# Tuning a minibinder against a RelE/ParE family toxin

A tryptophan, the only one in the binding site, sat beside a tyrosine on a helix of the target, a type II toxin-antitoxin system RelE/ParE family toxin from Actinomycetes. The site also took in an acidic helix and a hydrophobic loop.

Target sequence: MERREHPEARDELREAAYWYDDREPGLGEDFYDAIDEAIARISDWPRSAPMFPDWVDSPTVRSMAVPVFPYRVLYYLADTSFVILAYAHERRKPRYWQDRLDR

Starting minibinder, 64 residues long: MKIERVIKTIPIGDDLYITQILYRTLKGKYYLLIFVDEDGTPELIKARVLSEEVYERLKKEFEQ

Structure prediction before any mutation:
């Protein structure tokens, strides 16, 4: 499927990668690789990830686990694409991303 | 090469755990990652680069 992405999500990804790289040089690059693996799973199996808990509004939001790191890729499906809504750290407040859907 | 992870979780208090992850990256780098896990929400507190020899030794210890 074609990949699309909210700009706020791109910013989150960059900030997280910097944070990991600051803790251990090179870990940020490895974080990007783990994210890419999660995105590849979404592209191959877009309905495989569980729905975001207790979210009943449109669009349906799904949550794909990122290997190793405590992050989830939050996304929703369009006709020919999936749209990355957030790269959410598991400690973030639930639904902090919901205002992104007003655009 | 695929990402490999071997996990060991040690309770340290009420709903508080240390989670240790042995992590082999797609590019063949080896890490020990240490997370503090409170209420199922892990936060990385230490990362250590490992040699393959040390990684394999620790992996055997985690699997016992």
């Amino acid at each position: 499927m074609e990949r699309r992405e909210h700009p706020e999500a791109r910013d989150e990804l960059r900030e997280a990668a910097y944070w990991y790289d600051d803790r251990e040089p090179g870990l940020g690059e490895d974080f990007y690789d783990a994210i890419d693996e999660a995105i590849a799973r979404i592209s191959d199996w877009p309905r495989s990830a569980p729905m975001f808990p207790d979210w009943v509004d449109s669009p349906t939001v799904r949550s794909m686990a990122v290997p190793v790191f405590p992050y989830r890729v939050l996304y929703y499906l369009a006709d020919t694409s999936f749209v990355i809504l957030a790269y959410a750290h598991e400690r973030r407040k639930p639904r902090y991303w919901q205002d992104r859907l007003d655009r | 090469m695929k990402i490999e992870r071997v996990i060991k979780t040690i309770p340290i208090g009420d709903d508080l755990y240390i989670t240790q992850i042995l992590y082999r990256t797609l590019k063949g780098k080896y890490y020990l990652l240490i997370f503090v896990d409170e209420d199922g929400t892990p936060e990385l507190i230490k990362a250590r680069v490992l040699s393959e020899e040390v990684y394999e030794r620790l992996k055997k210890e985690f699997e016992q």

All structures and binding effects described here were computed, not measured.

Each mutant carried one edit to the binder and was compared with the template, meaning the best design up to that point.

## 1. Glutamate 43 to tyrosine

Changing glutamate 43 to tyrosine, on the binder's fourth strand, was predicted to weaken binding. Glu43 had formed a salt bridge with the target's Arg91, a pairing that neutral tyrosine could not reproduce. The mutant had no reliable bound pose, and the starting design remained the template.

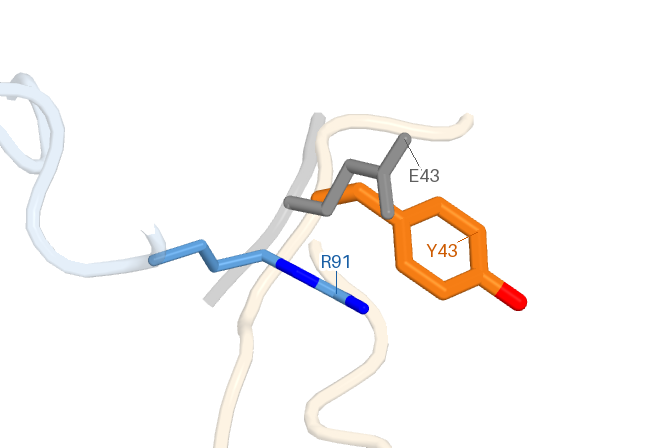
Glutamate 43 to tyrosine, overlaid on the template's pose, with the old side chain in gray, the new one in orange and the target's Arg91 in blue. Throughout, dashed lines are the polar contacts of just the one model drawn; the text goes by what most predictions agree on, which may be fewer bonds.

## 2. Tyrosine 31 to asparagine

The edit of tyrosine 31 to asparagine, on the third strand, was predicted to be harmful. Tyr31 had rested against the target's Leu27 and Asp30 and hydrogen-bonded to the latter. Asparagine was probably too short to do both jobs, although the mutant could not be placed well enough to check.

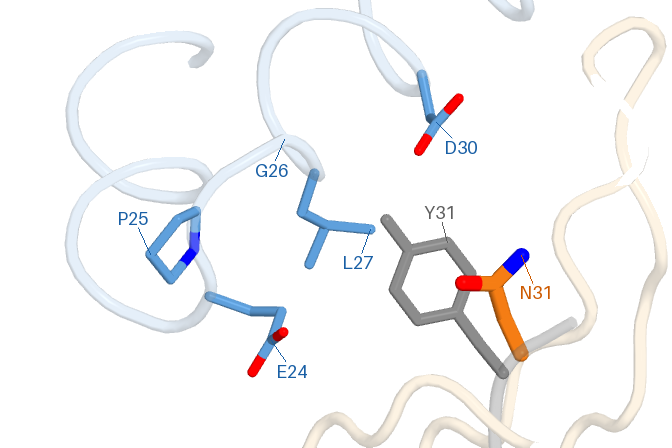
Tyrosine 31 to asparagine, overlaid on the template's pose near the target's Glu24, Leu27 and Asp30.

## 3. Isoleucine 3 to glutamine

With isoleucine 3 changed to glutamine, the mutant scored below the template. Ile3, in a loop near the binder's amino terminus, had touched the target's Ala34. The mutant's placement was uncertain, but a polar amide plausibly made a poorer neighbour for alanine's methyl group.

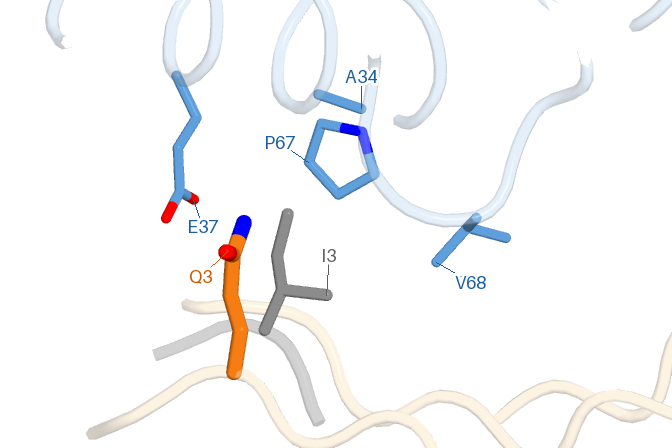
Isoleucine 3 to glutamine, overlaid on the template's pose beside the target's Ala34, Glu37, Pro67 and Val68.

## 4. Lysine 29 to histidine

Predicted binding was weaker after the edit of lysine 29 to histidine. From the third strand, Lys29 had made a salt bridge with the target's Asp30. Histidine, shorter and mostly uncharged at neutral pH, was a less natural partner for that acid. No dependable model of the complex emerged.

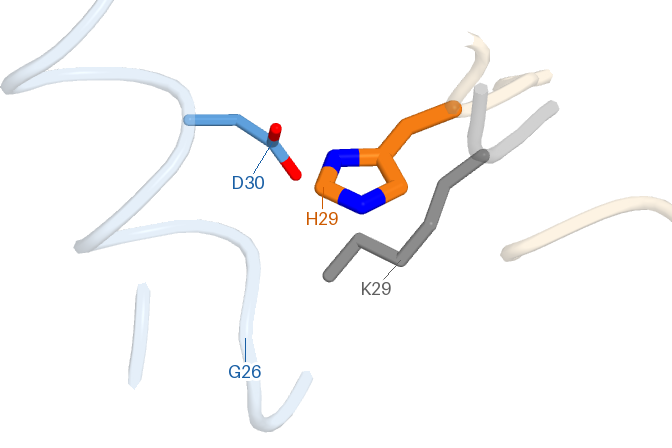
Lysine 29 to histidine, with the target's Gly26 and Asp30.

## 5. Leucine 44 to serine

Editing leucine 44 to serine, on the fourth strand, was predicted to be harmful. Leu44 had lain against the target's aromatic pair, Trp19 and Tyr20. Small, polar serine presumably could not cover those rings, and the mutant's position on the target was left unresolved.

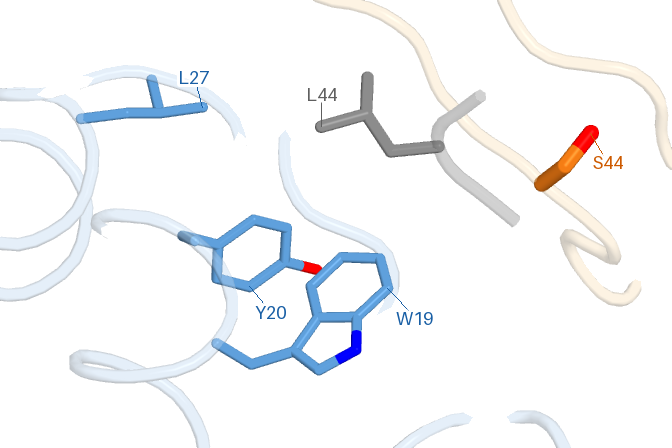
Leucine 44 to serine, overlaid on the template's pose next to the target's Trp19, Tyr20 and Leu27.

## 6. Lysine 27 to arginine

Changing lysine 27 to arginine was predicted to strengthen binding, and this mutant became the template. In the loop between the second and third strands, Lys27 had formed salt bridges with the target's Glu29 and Asp33. Arg27 kept only the one to Asp33, while the binder's Glu43 gained packing against the target's Arg91. Arginine's broad guanidinium group may have paired better with the carboxylate, but the contacts did not clearly explain the gain.

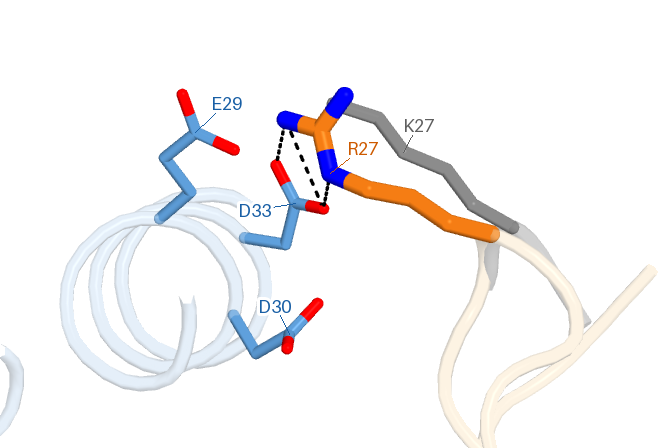
Lysine 27 to arginine, with the target's Glu29, Asp30 and Asp33.

## 7. Tyrosine 31 to arginine

The edit of tyrosine 31 to arginine was predicted to be helpful and was carried forward. Like the tyrosine, Arg31 leaned on the target's Leu27. In place of a hydrogen bond to Asp30, it made salt bridges to both Glu24 and Asp30 and a hydrogen bond to the backbone of Pro25. Its long stem and charged tip apparently offered what asparagine had lacked.

Elsewhere, the binder's Ile3 gained contact with the target's Asp33 and a backbone hydrogen bond to Glu37, and the binder's Arg5 met Pro67. In exchange, the binder's Lys29 lost its salt bridge to Asp30, and its Tyr23 lost both a contact with Phe69 and a hydrogen bond to the Asp30 backbone.

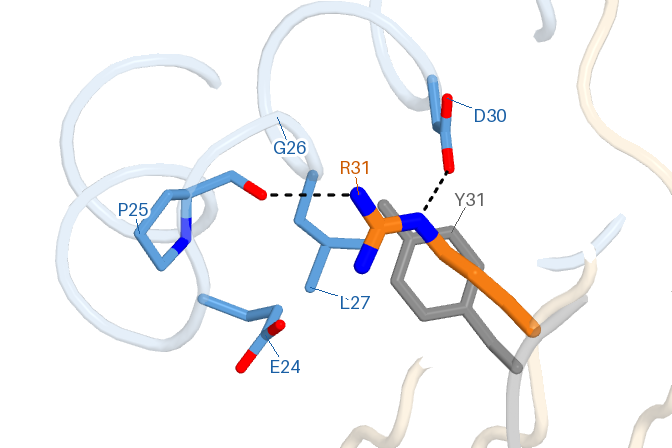
Tyrosine 31 to arginine, with the target's Glu24, Pro25, Leu27 and Asp30.

## 8. Leucine 33 to phenylalanine

With leucine 33 changed to phenylalanine, the mutant scored far below the template. Leu33, on the third strand, had nestled against the target's Leu27 and Phe69. The edit preserved hydrophobic character, so shape was the likelier problem: a rigid ring may not have fitted there. No trustworthy pose was available to confirm this.

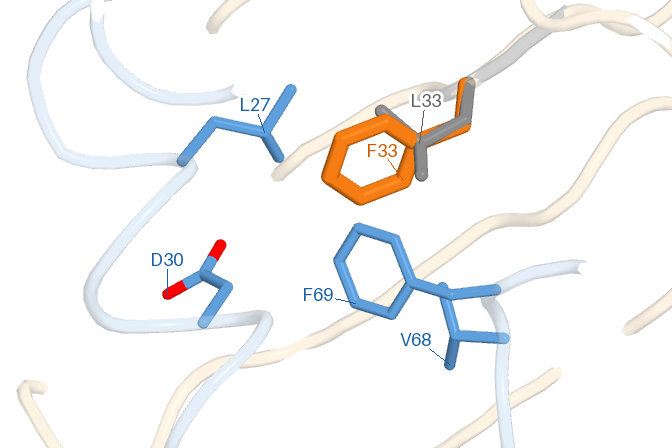
Leucine 33 to phenylalanine, overlaid on the template's pose among the target's Leu27, Asp30, Val68 and Phe69.

## 9. Isoleucine 21 to valine

Predicted binding was stronger after the edit of isoleucine 21 to valine, which joined the template. Both side chains reached from the second strand to the target's Val68. Valine kept the branched shape that suits a strand with one carbon fewer, but the unchanged contact left the improvement unexplained.

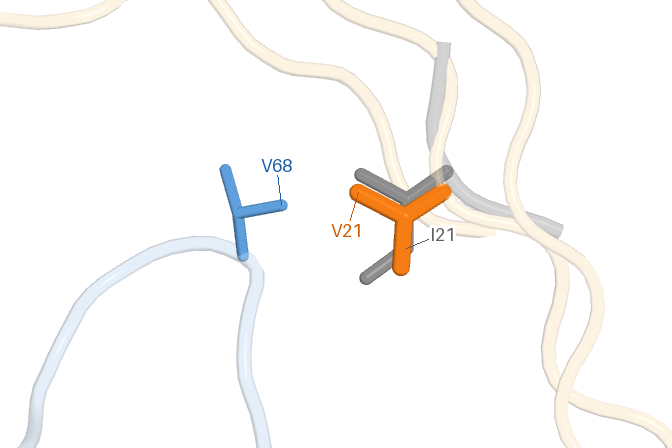
Isoleucine 21 to valine, beside the target's Val68.

## 10. Isoleucine 45 to leucine

Editing isoleucine 45 to leucine, on the fourth strand, was predicted to be harmless but brought no advantage, so the template kept Ile45. The isoleucine had only grazed the target's Arg23, whereas Leu45 hydrogen-bonded to it through its own backbone. An added bond in a model thus did not guarantee stronger predicted binding.

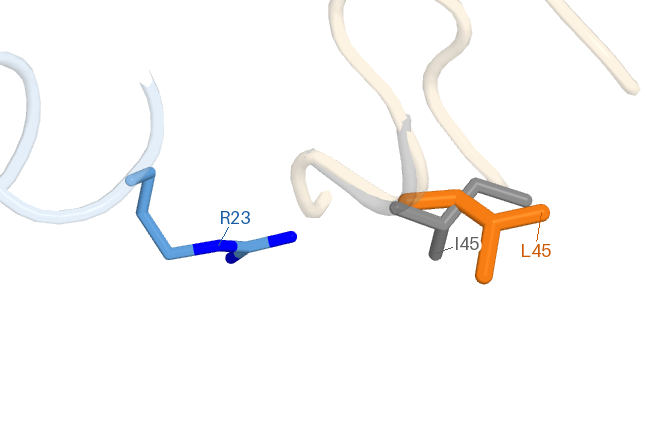
Isoleucine 45 to leucine, beside the target's Arg23.

## 11. Phenylalanine 35 to tyrosine

With phenylalanine 35 changed to tyrosine, the mutant scored above the template and replaced it. On the third strand, Phe35 had lain against the target's Pro70. Tyr35 retained that contact and added a hydrogen bond to the backbone of the target's Val68. The benefit probably came from giving the new hydroxyl a partner without sacrificing the ring's packing.

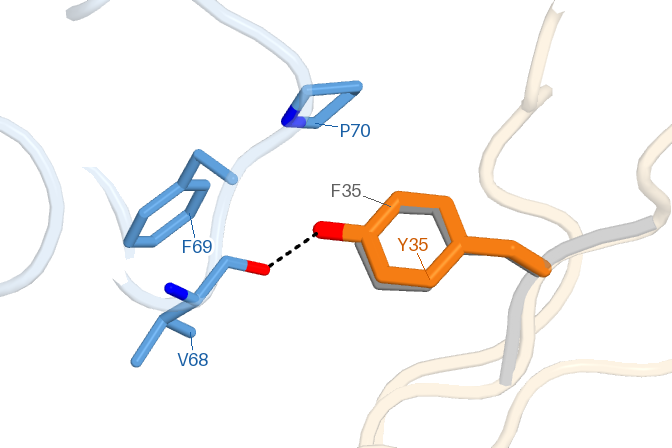
Phenylalanine 35 to tyrosine, with the target's Val68, Phe69 and Pro70.

## 12. Leucine 44 to glutamate

Changing leucine 44 to glutamate was predicted to weaken binding greatly. Leu44 had covered the target's Trp19 and Tyr20 and made a backbone hydrogen bond to Arg23, while Glu44 held no consistent contact. The binder's Ile45 picked up Tyr20, but its Arg5 lost a salt bridge to Glu37, and its Arg31 let go of Glu24 and Pro25. Together with the serine mutant, this suggested that the aromatic patch needed a nonpolar partner.

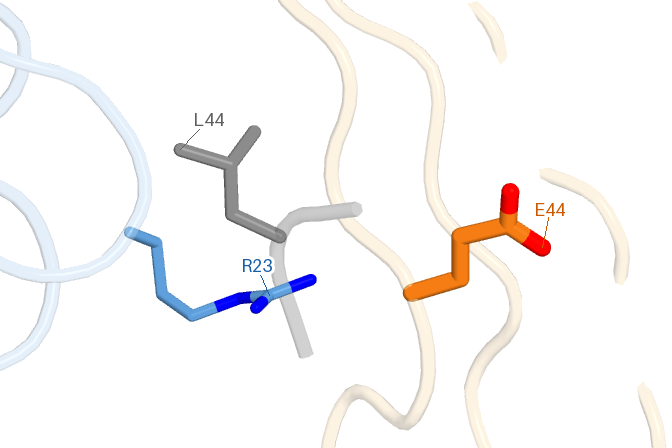
Leucine 44 to glutamate, with the template overlaid on the mutant's pose near the target's Arg23.

## 13. Arginine 5 to glutamate

The edit of arginine 5 to glutamate, on the first strand, was predicted to be very harmful. Glu5 still touched the target's Pro67 and Val68 and even added a hydrogen bond to the Val68 backbone. However, the salt bridge to the target's Glu37 was gone. Trading that attraction for likely repulsion seemed to outweigh the new bond.

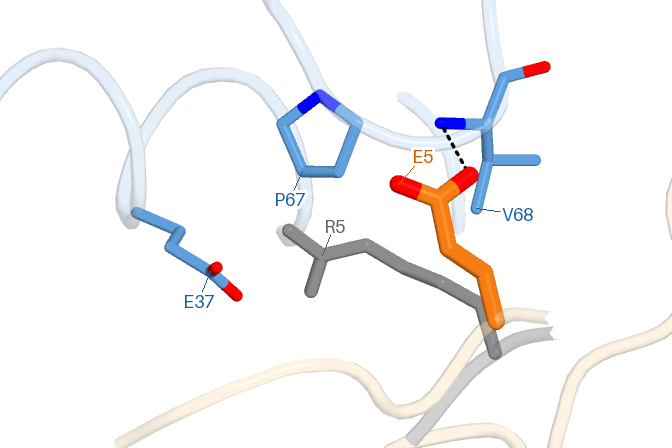
Arginine 5 to glutamate, with the target's Glu37, Pro67 and Val68.

## 14. Threonine 25 to asparagine

Editing threonine 25 to asparagine, on the second strand, was predicted to be helpful, and the template took it on. Thr25 had simply rested against the target's Asp30, whereas Asn25 also hydrogen-bonded to it. The binder's Arg27 gained a salt bridge to the same aspartate, and its Arg31 renewed contact with the target's Leu27. The amide's extra reach may have helped organize this polar cluster.

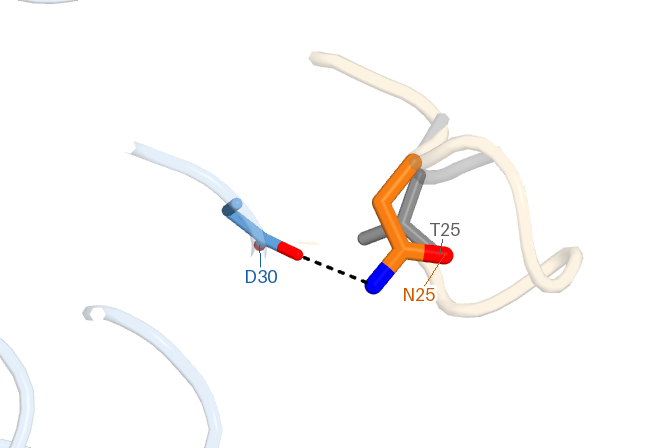
Threonine 25 to asparagine, beside the target's Asp30.

## 15. Arginine 31 to aspartate

Predicted binding was far weaker after the edit of arginine 31 to aspartate. Arg31 had linked the target's Glu24 and Asp30 while also engaging Pro25 and Leu27. The mutant gave no credible bound arrangement. Aspartate was as short as the asparagine tried earlier and was probably repelled by both acids as well.

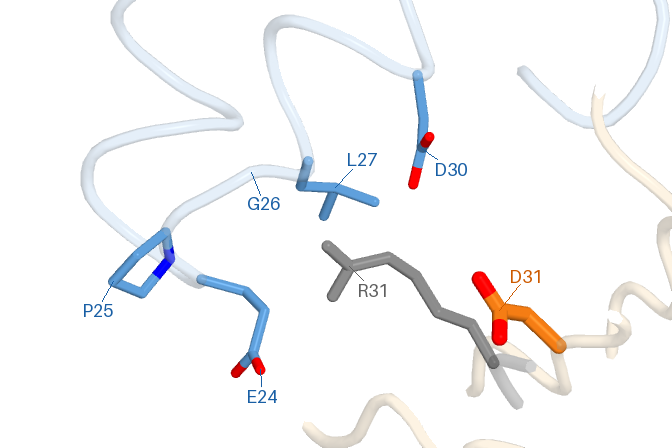
Arginine 31 to aspartate, with the target's Glu24, Pro25, Leu27 and Asp30.

## 16. Isoleucine 3 to arginine

With isoleucine 3 changed to arginine, the mutant scored below the template. Ile3 had packed against the target's Asp33 and Ala34, with a backbone hydrogen bond to Glu37. Arg3 found no lasting partner, and the binder's Lys2 lost touch with Glu37. As the glutamine mutant had suggested, compact nonpolar packing seemed to suit this spot, despite the acids nearby.

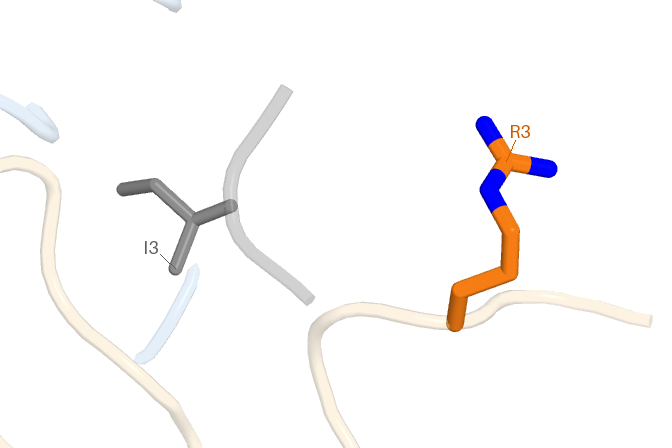
Isoleucine 3 to arginine, with the template overlaid on the mutant's pose and no target residue close enough to draw.

## 17. Valine 21 to tryptophan

Changing valine 21 to tryptophan was predicted to leave binding about the same, so Val21 stayed. Trp21 touched the target's Val68 just as valine had. Tolerance of so large a ring argued against simple crowding as the reason valine had scored above isoleucine.

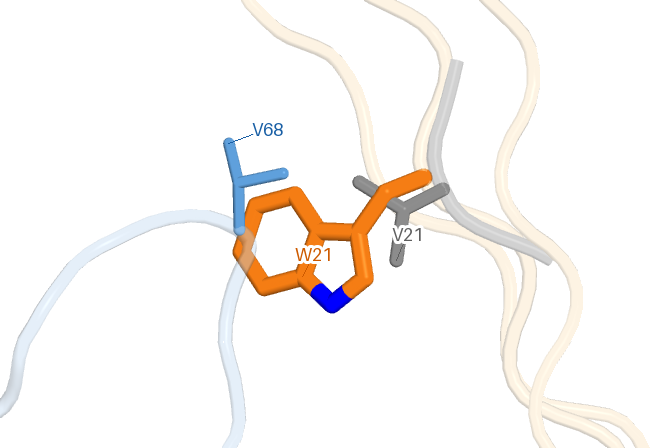
Valine 21 to tryptophan, beside the target's Val68.

## The final design and what the target wanted

The best design overall was mutant 14, which scored far above the start. It combined lysine 27 to arginine, tyrosine 31 to arginine, isoleucine 21 to valine, phenylalanine 35 to tyrosine and threonine 25 to asparagine.

Final sequence: MKIERVIKTIPIGDDLYITQVLYRNLRGKYRLLIYVDEDGTPELIKARVLSEEVYERLKKEFEQ

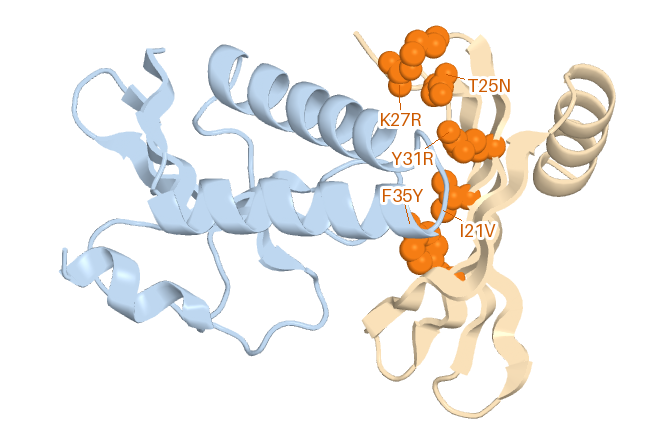
The whole final complex, with the target in pale blue, the binder in pale orange and the side chains that differ from the start as orange spheres.

The predictions favored long, positively charged side chains facing the target's acids. The binder's Arg31 bridged Glu24 and Asp30, its Arg27 paired with Glu29, Asp30 and Asp33, and its Arg5 met Glu37. Hydrogen bonds from the binder's Tyr23 and Asn25 further surrounded the target's Asp30. Opposite the target's Arg91, the charges were reversed, and glutamate was preferred to tyrosine at binder position 43.

On the nonpolar patches, the predictions favored well-fitted hydrophobic side chains: the binder's Leu44 against Trp19 and Tyr20, its Leu33 against Leu27 and Phe69, and its Ile3 against Ala34. The binder's Tyr35 combined packing on Pro70 with a hydrogen bond to the target's backbone, while position 21 accepted either valine or tryptophan.

The binder edits most strongly disfavored were an acid at position 5, 31 or 44 and phenylalanine at 33. The predictions also argued against histidine at 29, asparagine at 31, and polar replacements for Ile3 or Leu44.